# Nanobody mutations against a carboxypeptidase regulatory-like domain

The target is a carboxypeptidase regulatory-like domain-containing protein from Pirellulaceae.

Target sequence: MTGVVTKDGEPLGSVMVFFMPDPEKGNDGSMSRATTDSEGRYSLVFTGDGSTPGAVVGWHCVTVEDIASENFRGAGRPPEPRVGGVYMDPSHTPLKVEVVDGEQTIDLEVVGK

Starting nanobody, numbered sequentially along the chain: EVQLVESGGGLVQPGGSLRLSCAASGFTFSRAVMAWFRQAPGKEREFVAESYGSLLKSYGASVVGRFTMSRDDSKNTVYLQMNSLRAEDTAVYYCAADDVLLGNLEFDYWGQGTLVTVSS

The predicted pose of the binder on its target:
């Protein structure tokens, strides 16, 4: 399961994405996660077994966390986060997606404010 | 040096409860996915629970509703509260960590394990 993360139409690199099975929709099991490359592309792996590609079938709450400041290696202070706090809270994230059986591409858009 | 040290394992009767702890050091605990796995003799390792930050948690289907994972960032420690224990929960329980800043999306660090035996 793959996709692209964008903010306001632009690719978001160096963000971490979690797909948490949505318990309010009766879903359970391991989360899946990825980090995006410089073109905003991600490929999910299950966190539960550490390497299997994909995500459990069913509805997910999707969180996005900007990790560019944690990867900052330059002098001075790290850059400000590019992603709002609502995207880091699985109870309030607007990113809700349904994972289906088979090959799937899910693109994610973060709306900036 | 990274260390994960599990404790709290032991012998417990079916229906009983047990609380496991995992003390972590040598990496940035707040930026790690922390997880519990278990392995029974002759079986493959099984995912039990995972946590990232204070809000992201998930559980394996065989333990959901019975086990609760928590973390205390001030002590760099994660816990696994195991309730309504069954014989099939007998296993060595391992704490694991994936430091997300390494970027490889794998559990790089593992403890030595603590044995939980559920037997009447």
């Amino acid at each position: 399961m793959t996709g692209v993360v964008t903010k306001d139409g632009e690719p978001l690199g160096s963000v971490m994405v979690f797909f948490m099975p949505d318990p309010e929709k009766g879903n359970d099991g391991s989360m899946s996660r990825a980090t995006t490359d410089s073109e905003g592309r991600y490929s999910l792996v299950f966190t539960g077994d550490g390497s299997t590609p994909g995500a459990v079938v069913g509805w997910h709450c999707v969180t996005v966390e900007d990790i560019a400041s944690e990867n900052f290696r330059g002098a001075g202070r790290p850059p400000e986060p590019r992603v709002g706090g609502v995207y880091m809270d699985p109870s309030h994230t607007p990113l809700k997606v349904e994972v289906v059986d088979g090959e799937q591409t899910i693109d994610l858009e973060v709306v900036g404010k | 040096e990274v260390q994960l040290v599990e404790s709290g394992g032991g012998l417990v009767q079916p229906g009983g409860s047990l609380r496991l702890s995992c003390a972590a050091s040598g990496f940035t605990f707040s930026r790690a996915v922390m997880a519990w796995f278990r392995q029974a003799p002759g079986k493959e390792r099984e995912f039990v629970a995972e946590s990232y930050g204070s809000l992201l948690k998930s559980y394996g289907a065989s333990v959901v509703g019975r086990f609760t994972m928590s973390r205390d960032d001030s002590k760099n420690t994660v816990y696994l509260q195991m309730n309504s224990l069954r014989a099939e929960d007998t296993a060595v329980y391992y704490c694991a960590a994936d430091d997300v800043l390494l970027g490889n999306l794998e559990f790089d660090y593992w403890g030595q394990g603590t044995l939980v035996t559920v037997s009447s």

Every structure and binding outcome here is predicted by computation, not measured.

## Candidate 1

Problem: Only mutations predicted to improve binding fit the budget. Does the nanobody mutation D98Q qualify?

Solution: It qualifies; predicted binding goes up. In CDR3, D98 forms a salt bridge with target R33. Neutral glutamine hydrogen-bonds to both R33 and the target's T47 backbone, so its longer reach may outweigh the lost charge. This candidate becomes the incumbent.

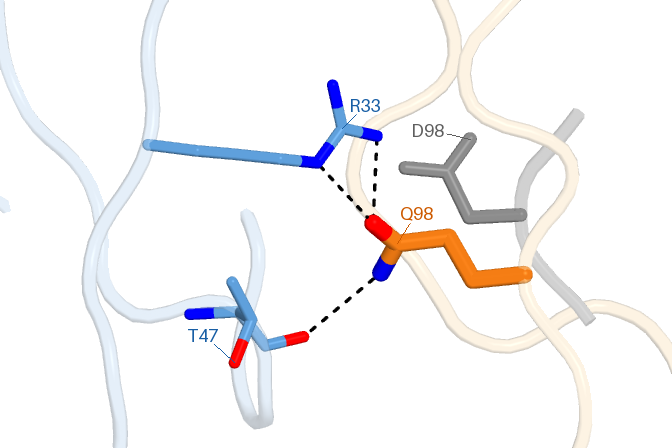
D98Q beside target R33 and T47, with the old side chain gray, the new one orange and target residues blue. Only one of the repeated predictions is pictured each time, with dashes for its possible hydrogen bonds; the discussion ignores those that don't recur across predictions.

## Candidate 2

Problem: Which direction does predicted binding move with Y52F, L101F and L105F?

Solution: Nowhere; it stays about flat. Without its hydroxyl, CDR2 residue 52 loses a hydrogen bond to target E65 but still lies against M16 and F18. The CDR3 rings add contacts with target I67 and R33, possibly compensating. The incumbent stays.

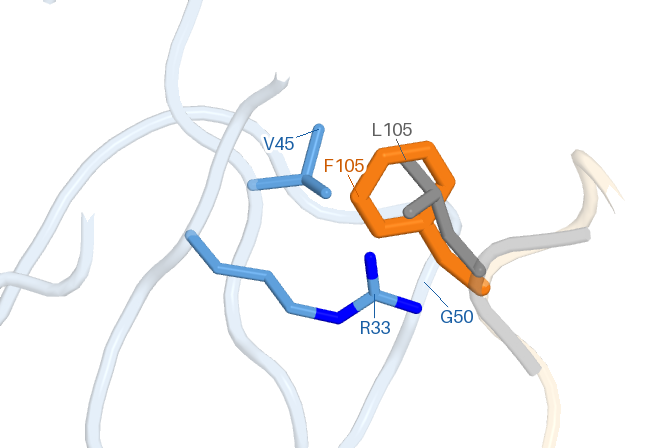
L105F with target R33, V45 and G50.

## Candidate 3

Problem: Does L55S leave the modelled target bound more firmly than the incumbent does?

Solution: No, less firmly. CDR2's L55 rests on target D89 and P90, whereas serine reaches only P90. The small polar side chain probably covers too little surface.

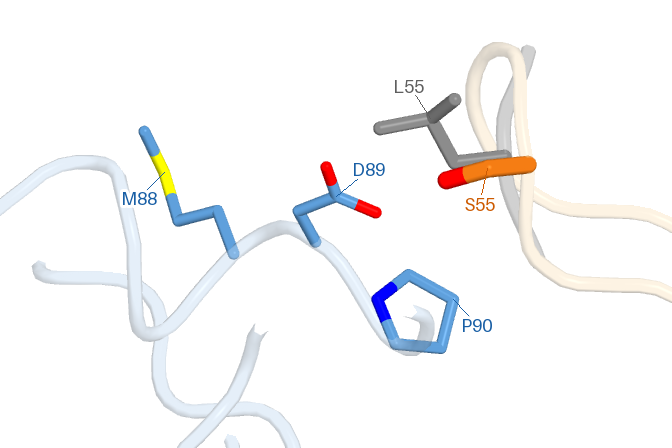
L55S near target M88, D89 and P90.

## Candidate 4

Problem: Do Y52F, L56S and Y59W improve predicted recognition of the target?

Solution: No, it worsens sharply, and no reliable pose emerges. In the incumbent, CDR2's L56 nestles among target F18, M20, M31 and P90, a hydrophobic patch that serine would fill poorly. That is a plausible cause, though the other mutations may contribute.

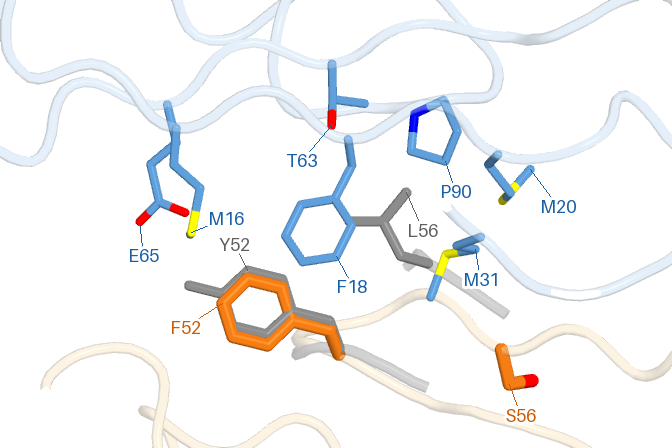
Y52F and L56S laid onto the earlier pose, near target F18, M20, M31 and E65.

## Candidate 5

Problem: Does Y59D earn a place by raising predicted binding?

Solution: It doesn't; predicted binding goes down. Both residues make the same backbone hydrogen bond from CDR2 to target G29, so the contacts do not explain the decline.

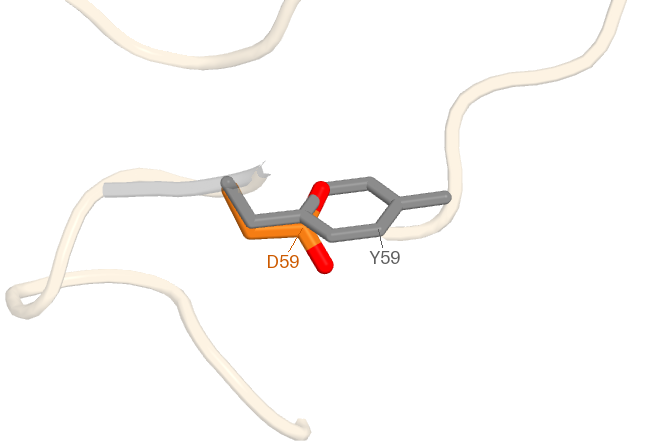
Y59D, with no target residue close enough to draw.

## Candidate 6

Problem: Which way does V100I move predicted binding?

Solution: Downward. CDR3's V100 touches target M16 and R33; isoleucine keeps M16 but trades R33 for I67. The pose shifts and binder F47 and S58 lose contacts with target G29, suggesting that the extra bulk unseats the nanobody.

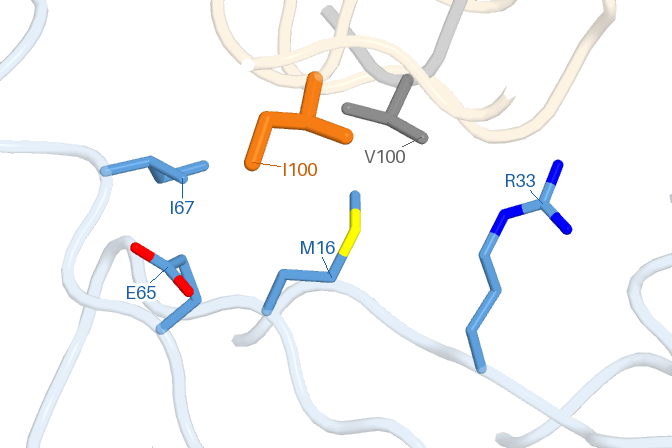
V100I among target M16, R33, E65 and I67.

## Candidate 7

Problem: Is the target expected to be held more firmly with E50N, S51Y and S58F?

Solution: No, far less firmly, with no dependable pose. In the incumbent's CDR2, E50 hydrogen-bonds to target S30, T47 and the M31 backbone, and S58 to the G29 backbone. A shorter asparagine and two bulky rings could disrupt this network, but their effects cannot be separated.

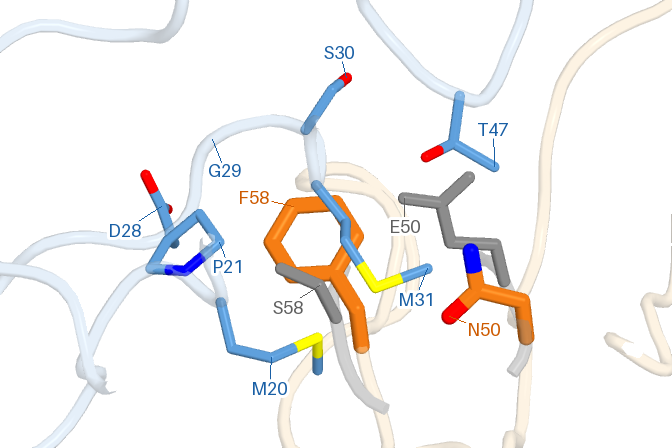
S58F and E50N near target G29, S30, M31 and T47.

## Candidate 8

Problem: Does L105D confer better predicted recognition?

Solution: No, it worsens. CDR3's L105 lies against target V45 and G50, bonding to G50 backbone to backbone. Aspartate moves to target A34 and T35, and the shifted pose loses CDR2's hydrogen bonds to G29. Its new bonds to T35 apparently cannot repay those losses.

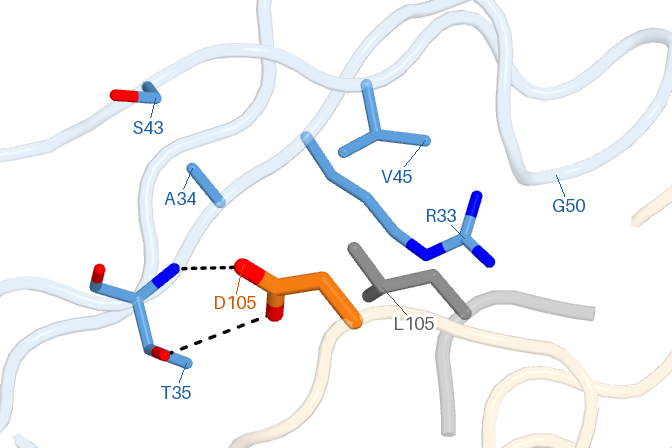
L105D near target A34, T35, V45 and G50.

## Candidate 9

Problem: On a budget reserved for predicted gains, does Y52D with S58Y qualify?

Solution: It doesn't; predicted binding plunges and the pose is uncertain. Aspartate would replace the ring covering target M16 and F18 with a negative charge near E65. Tyrosine may also crowd the target's G29 loop. Either could be responsible.

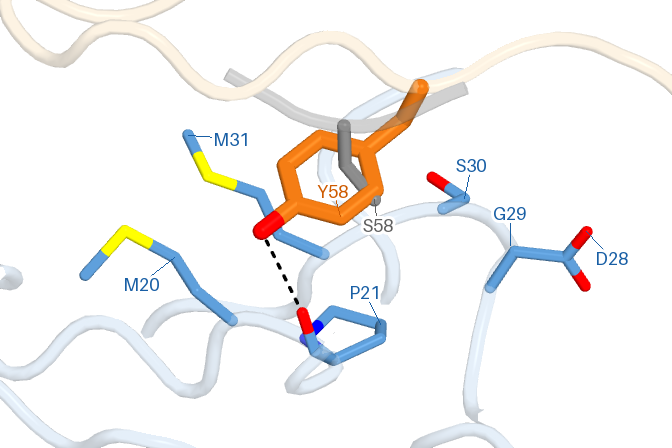
S58Y near target G29, S30 and M31.

## Candidate 10

Problem: Where does predicted binding go with S58T and L105Q?

Solution: Upward. Threonine keeps serine's hydrogen bond to target G29 and, with its extra methyl, also touches S30 and M31. Glutamine retains leucine's contact with target V45 while its amide reaches the backbones of R33, V45 and F46. Both may help, and the pair enters the incumbent.

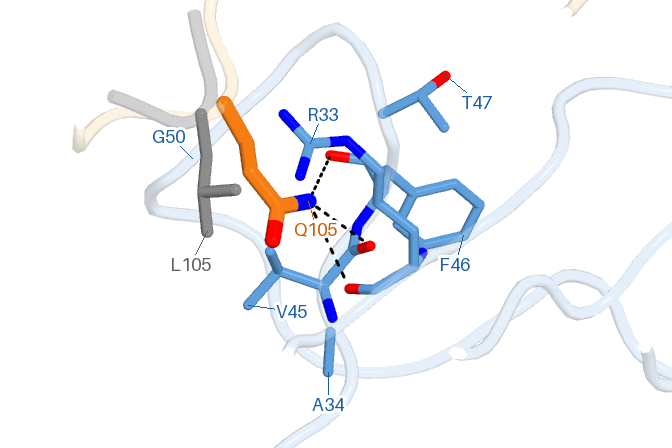
L105Q with target R33, V45, F46 and G50.

## Candidate 11

Problem: Do V33M, Y52L and Y59Q give a firmer modelled hold than the incumbent's?

Solution: No, a much weaker one, without a trustworthy pose. CDR1's V33 and CDR2's Y52 both meet target F18 in the incumbent. Lengthening one and removing the other's ring may spoil that shared fit, though no mutation is isolated.

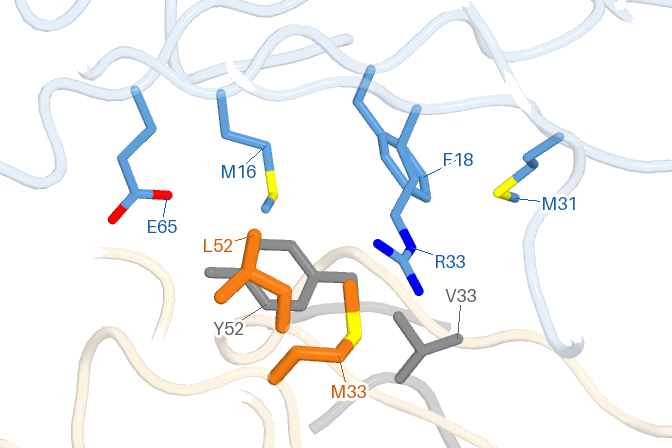
Y52L and V33M around target M16, F18 and E65.

## Candidate 12

Problem: Is recognition predicted to improve with L55F and N104M?

Solution: No, it worsens greatly. Phenylalanine keeps leucine's contacts with target D89 and P90. CDR3 residue 104, which only grazed target R33, now bonds to it through the backbone, while binder Q105 loses its R33 contacts. These modest exchanges do not readily explain so large a drop.

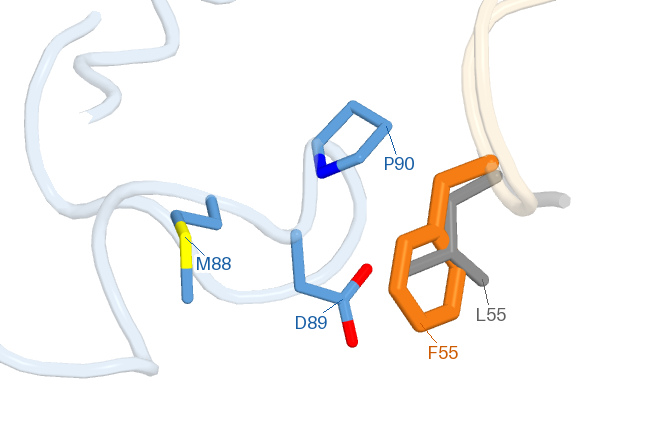
L55F beside target M88, D89 and P90.

## Candidate 13

Problem: Do Q98L, Q105L and E106A make the cut for improved predicted binding?

Solution: They don't; it falls steeply. The leucines touch target R33 but cannot reproduce the glutamines' side-chain hydrogen bonds to R33, V45, F46 and T47. Alanine loses E106's faint contacts. Stripping polar groups from CDR3 probably leaves target backbone without partners.

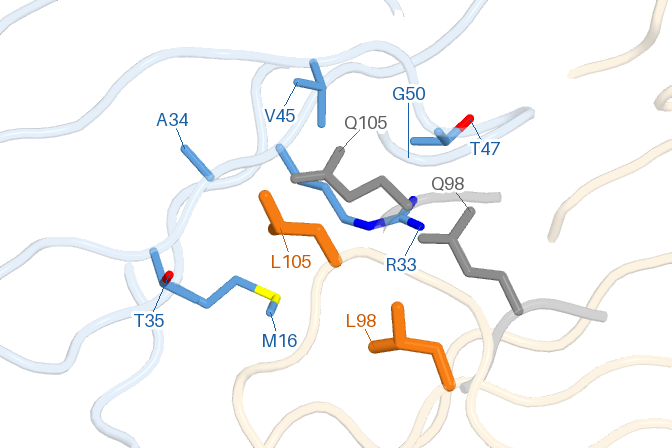
Q105L and Q98L near target R33, V45 and T47.

## Candidate 14

Problem: In which direction do V33I and L55K take predicted binding?

Solution: Far downward. Isoleucine adds target R33 and T47 to valine's F18 contact, and lysine gains a salt bridge with target D89. However, binder L56 loses target M20, and binder Q105 loses its bonds to V45 and F46. An added salt bridge does not guarantee a better overall fit.

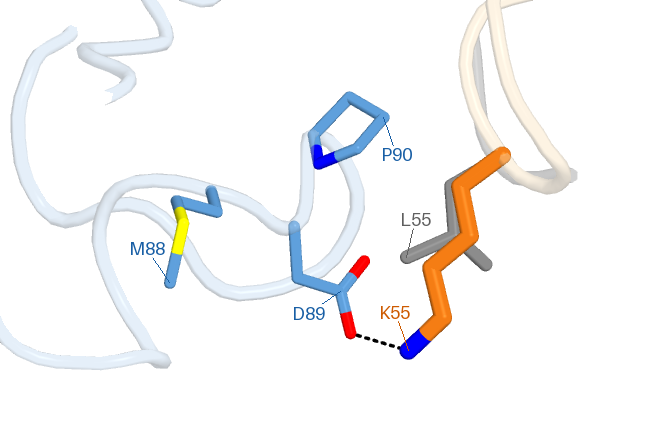
L55K beside target M88, D89 and P90.

## Candidate 15

Problem: Compared with the incumbent, do V33I, N104P and E106G bind the modelled target more firmly?

Solution: Yes, more firmly. Isoleucine touches target T47 as well as F18. Proline rests against target R33, V45 and G50, where asparagine barely reached R33, although binder Q105 loses contacts. Rigid proline and flexible glycine may reshape CDR3 favorably. All three enter the incumbent, and V33I's presence here casts suspicion on L55K in candidate 14.

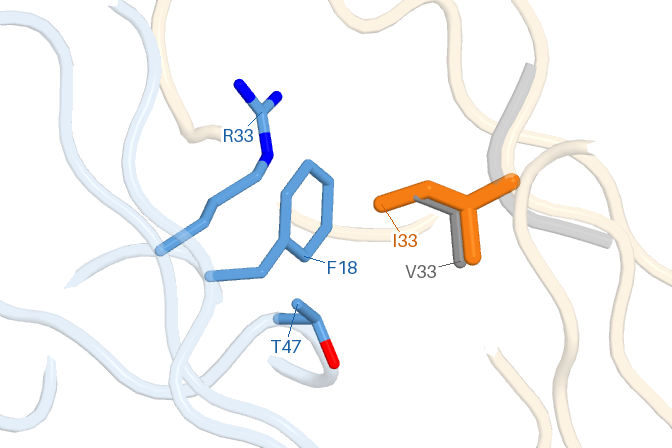
V33I with target F18, R33 and T47.

## Candidate 16

Problem: Do L56F, Y59I and G106S enhance predicted recognition?

Solution: No, it deteriorates markedly. Phenylalanine adds target T63 to leucine's contacts, but residue 59 loses its backbone bond to target G29, and serine only brushes D49. Binder F47 also leaves G29 and S30, so the combination seems to loosen the grip on that loop.

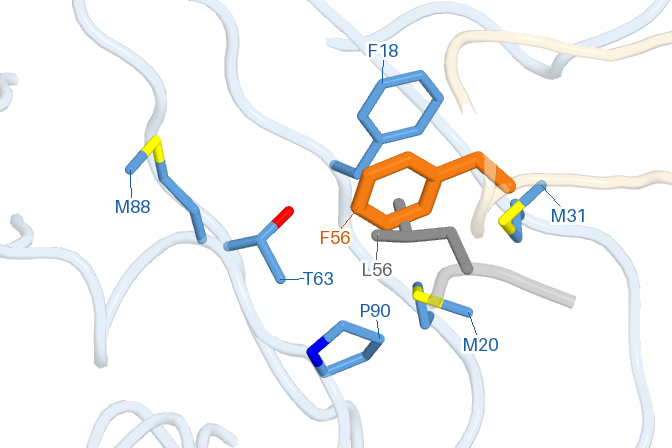
L56F among target F18, M20, M31, T63 and P90.

## Candidate 17

Problem: If only predicted gains are funded, does G106A qualify?

Solution: It doesn't; predicted binding goes down. Glycine skims the target's T47–G50 loop. Alanine touches D49 and bonds to its backbone, but binder P104 loses target G50. Even a methyl may disturb how this part of CDR3 sits.

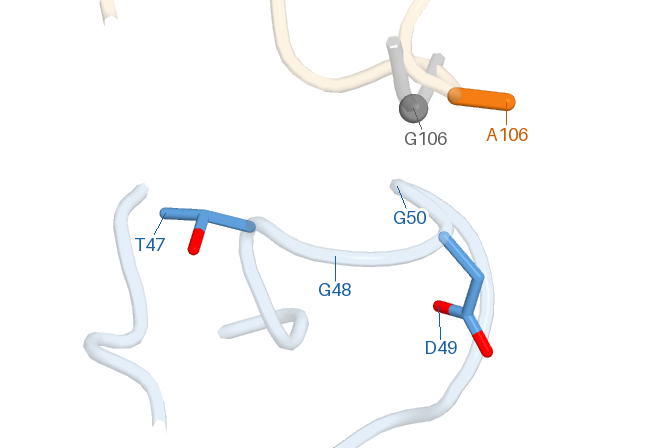
G106A beside target T47, G48, D49 and G50.

## Candidate 18

Problem: Which way does predicted binding shift with F107D?

Solution: Sharply downward. CDR3's F107 lies against target G48, while aspartate makes no lasting contact. Binder V100 and P104 lose interactions with target R33 too, suggesting that the ring supports the surrounding loop.

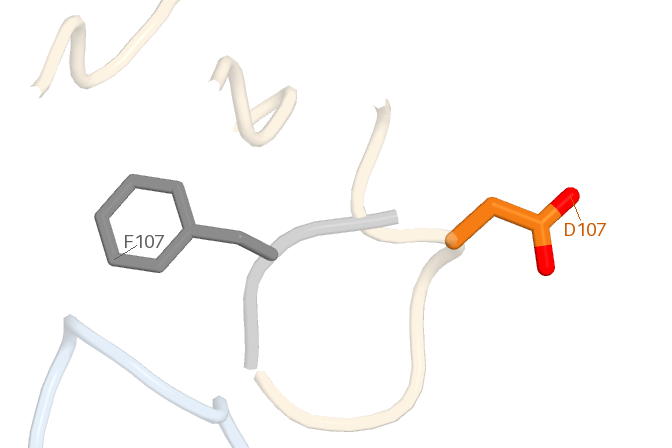
F107D, with the old binder laid onto the new pose and no target residue close enough to draw.

## Candidate 19

Problem: Would E50L, Y52M and Y59I be expected to hold the target more firmly than the incumbent does?

Solution: No, far less firmly, and no credible pose results. Leucine cannot supply E50's hydrogen bonds to target M31 and T47, and methionine lacks Y52's ring and its hydroxyl for target E65. Losing both anchors is a likely cause, though Y59I may contribute.

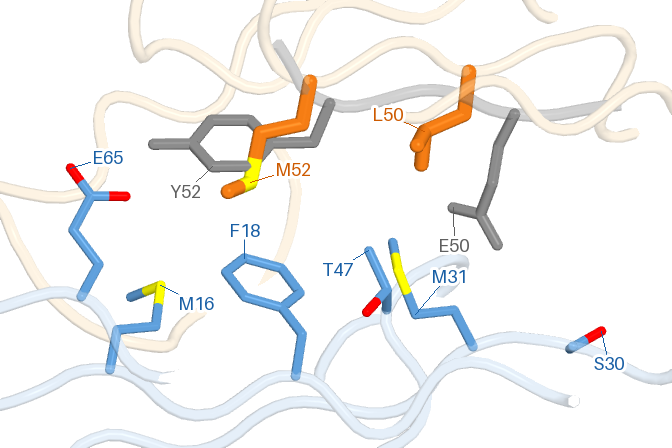
Y52M and E50L near target F18, M31, T47 and E65.

## The final design and what the target favors

Candidate 15 is the best design, carrying V33I, S58T, D98Q, N104P, L105Q and E106G. It is predicted to bind far better than the start, with a confidently modelled interface.

Final sequence: EVQLVESGGGLVQPGGSLRLSCAASGFTFSRAIMAWFRQAPGKEREFVAESYGSLLKTYGASVVGRFTMSRDDSKNTVYLQMNSLRAEDTAVYYCAAQDVLLGPQGFDYWGQGTLVTVSS

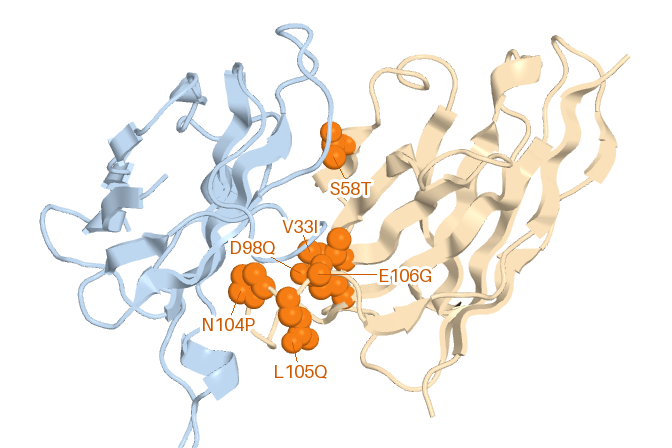
The final complex, with the target pale blue, the binder pale orange and side chains that differ from the start as orange spheres.

The predictions favor hydrophobic cover for target M16, F18, M20, M31 and P90, supplied by binder I33, an aromatic ring at 52, L55, L56 and V100. Around target G29–M31 and T47, they favor hydrogen-bonding side chains: E50, a compact T58 and a neutral Q98, which also engages target R33. Binder R31 pairs with target E65. Along target V45–G50, they favor P104, G106 and the F107 ring; Q105 remains, though its earlier contacts fade.

They disfavor aspartate at binder positions 59, 105 and 107, serine at 55, and extra bulk at 100 or 106. Replacing E50, removing the ring at 52 or putting a ring at 58 also looks risky, although each is tested only alongside other mutations.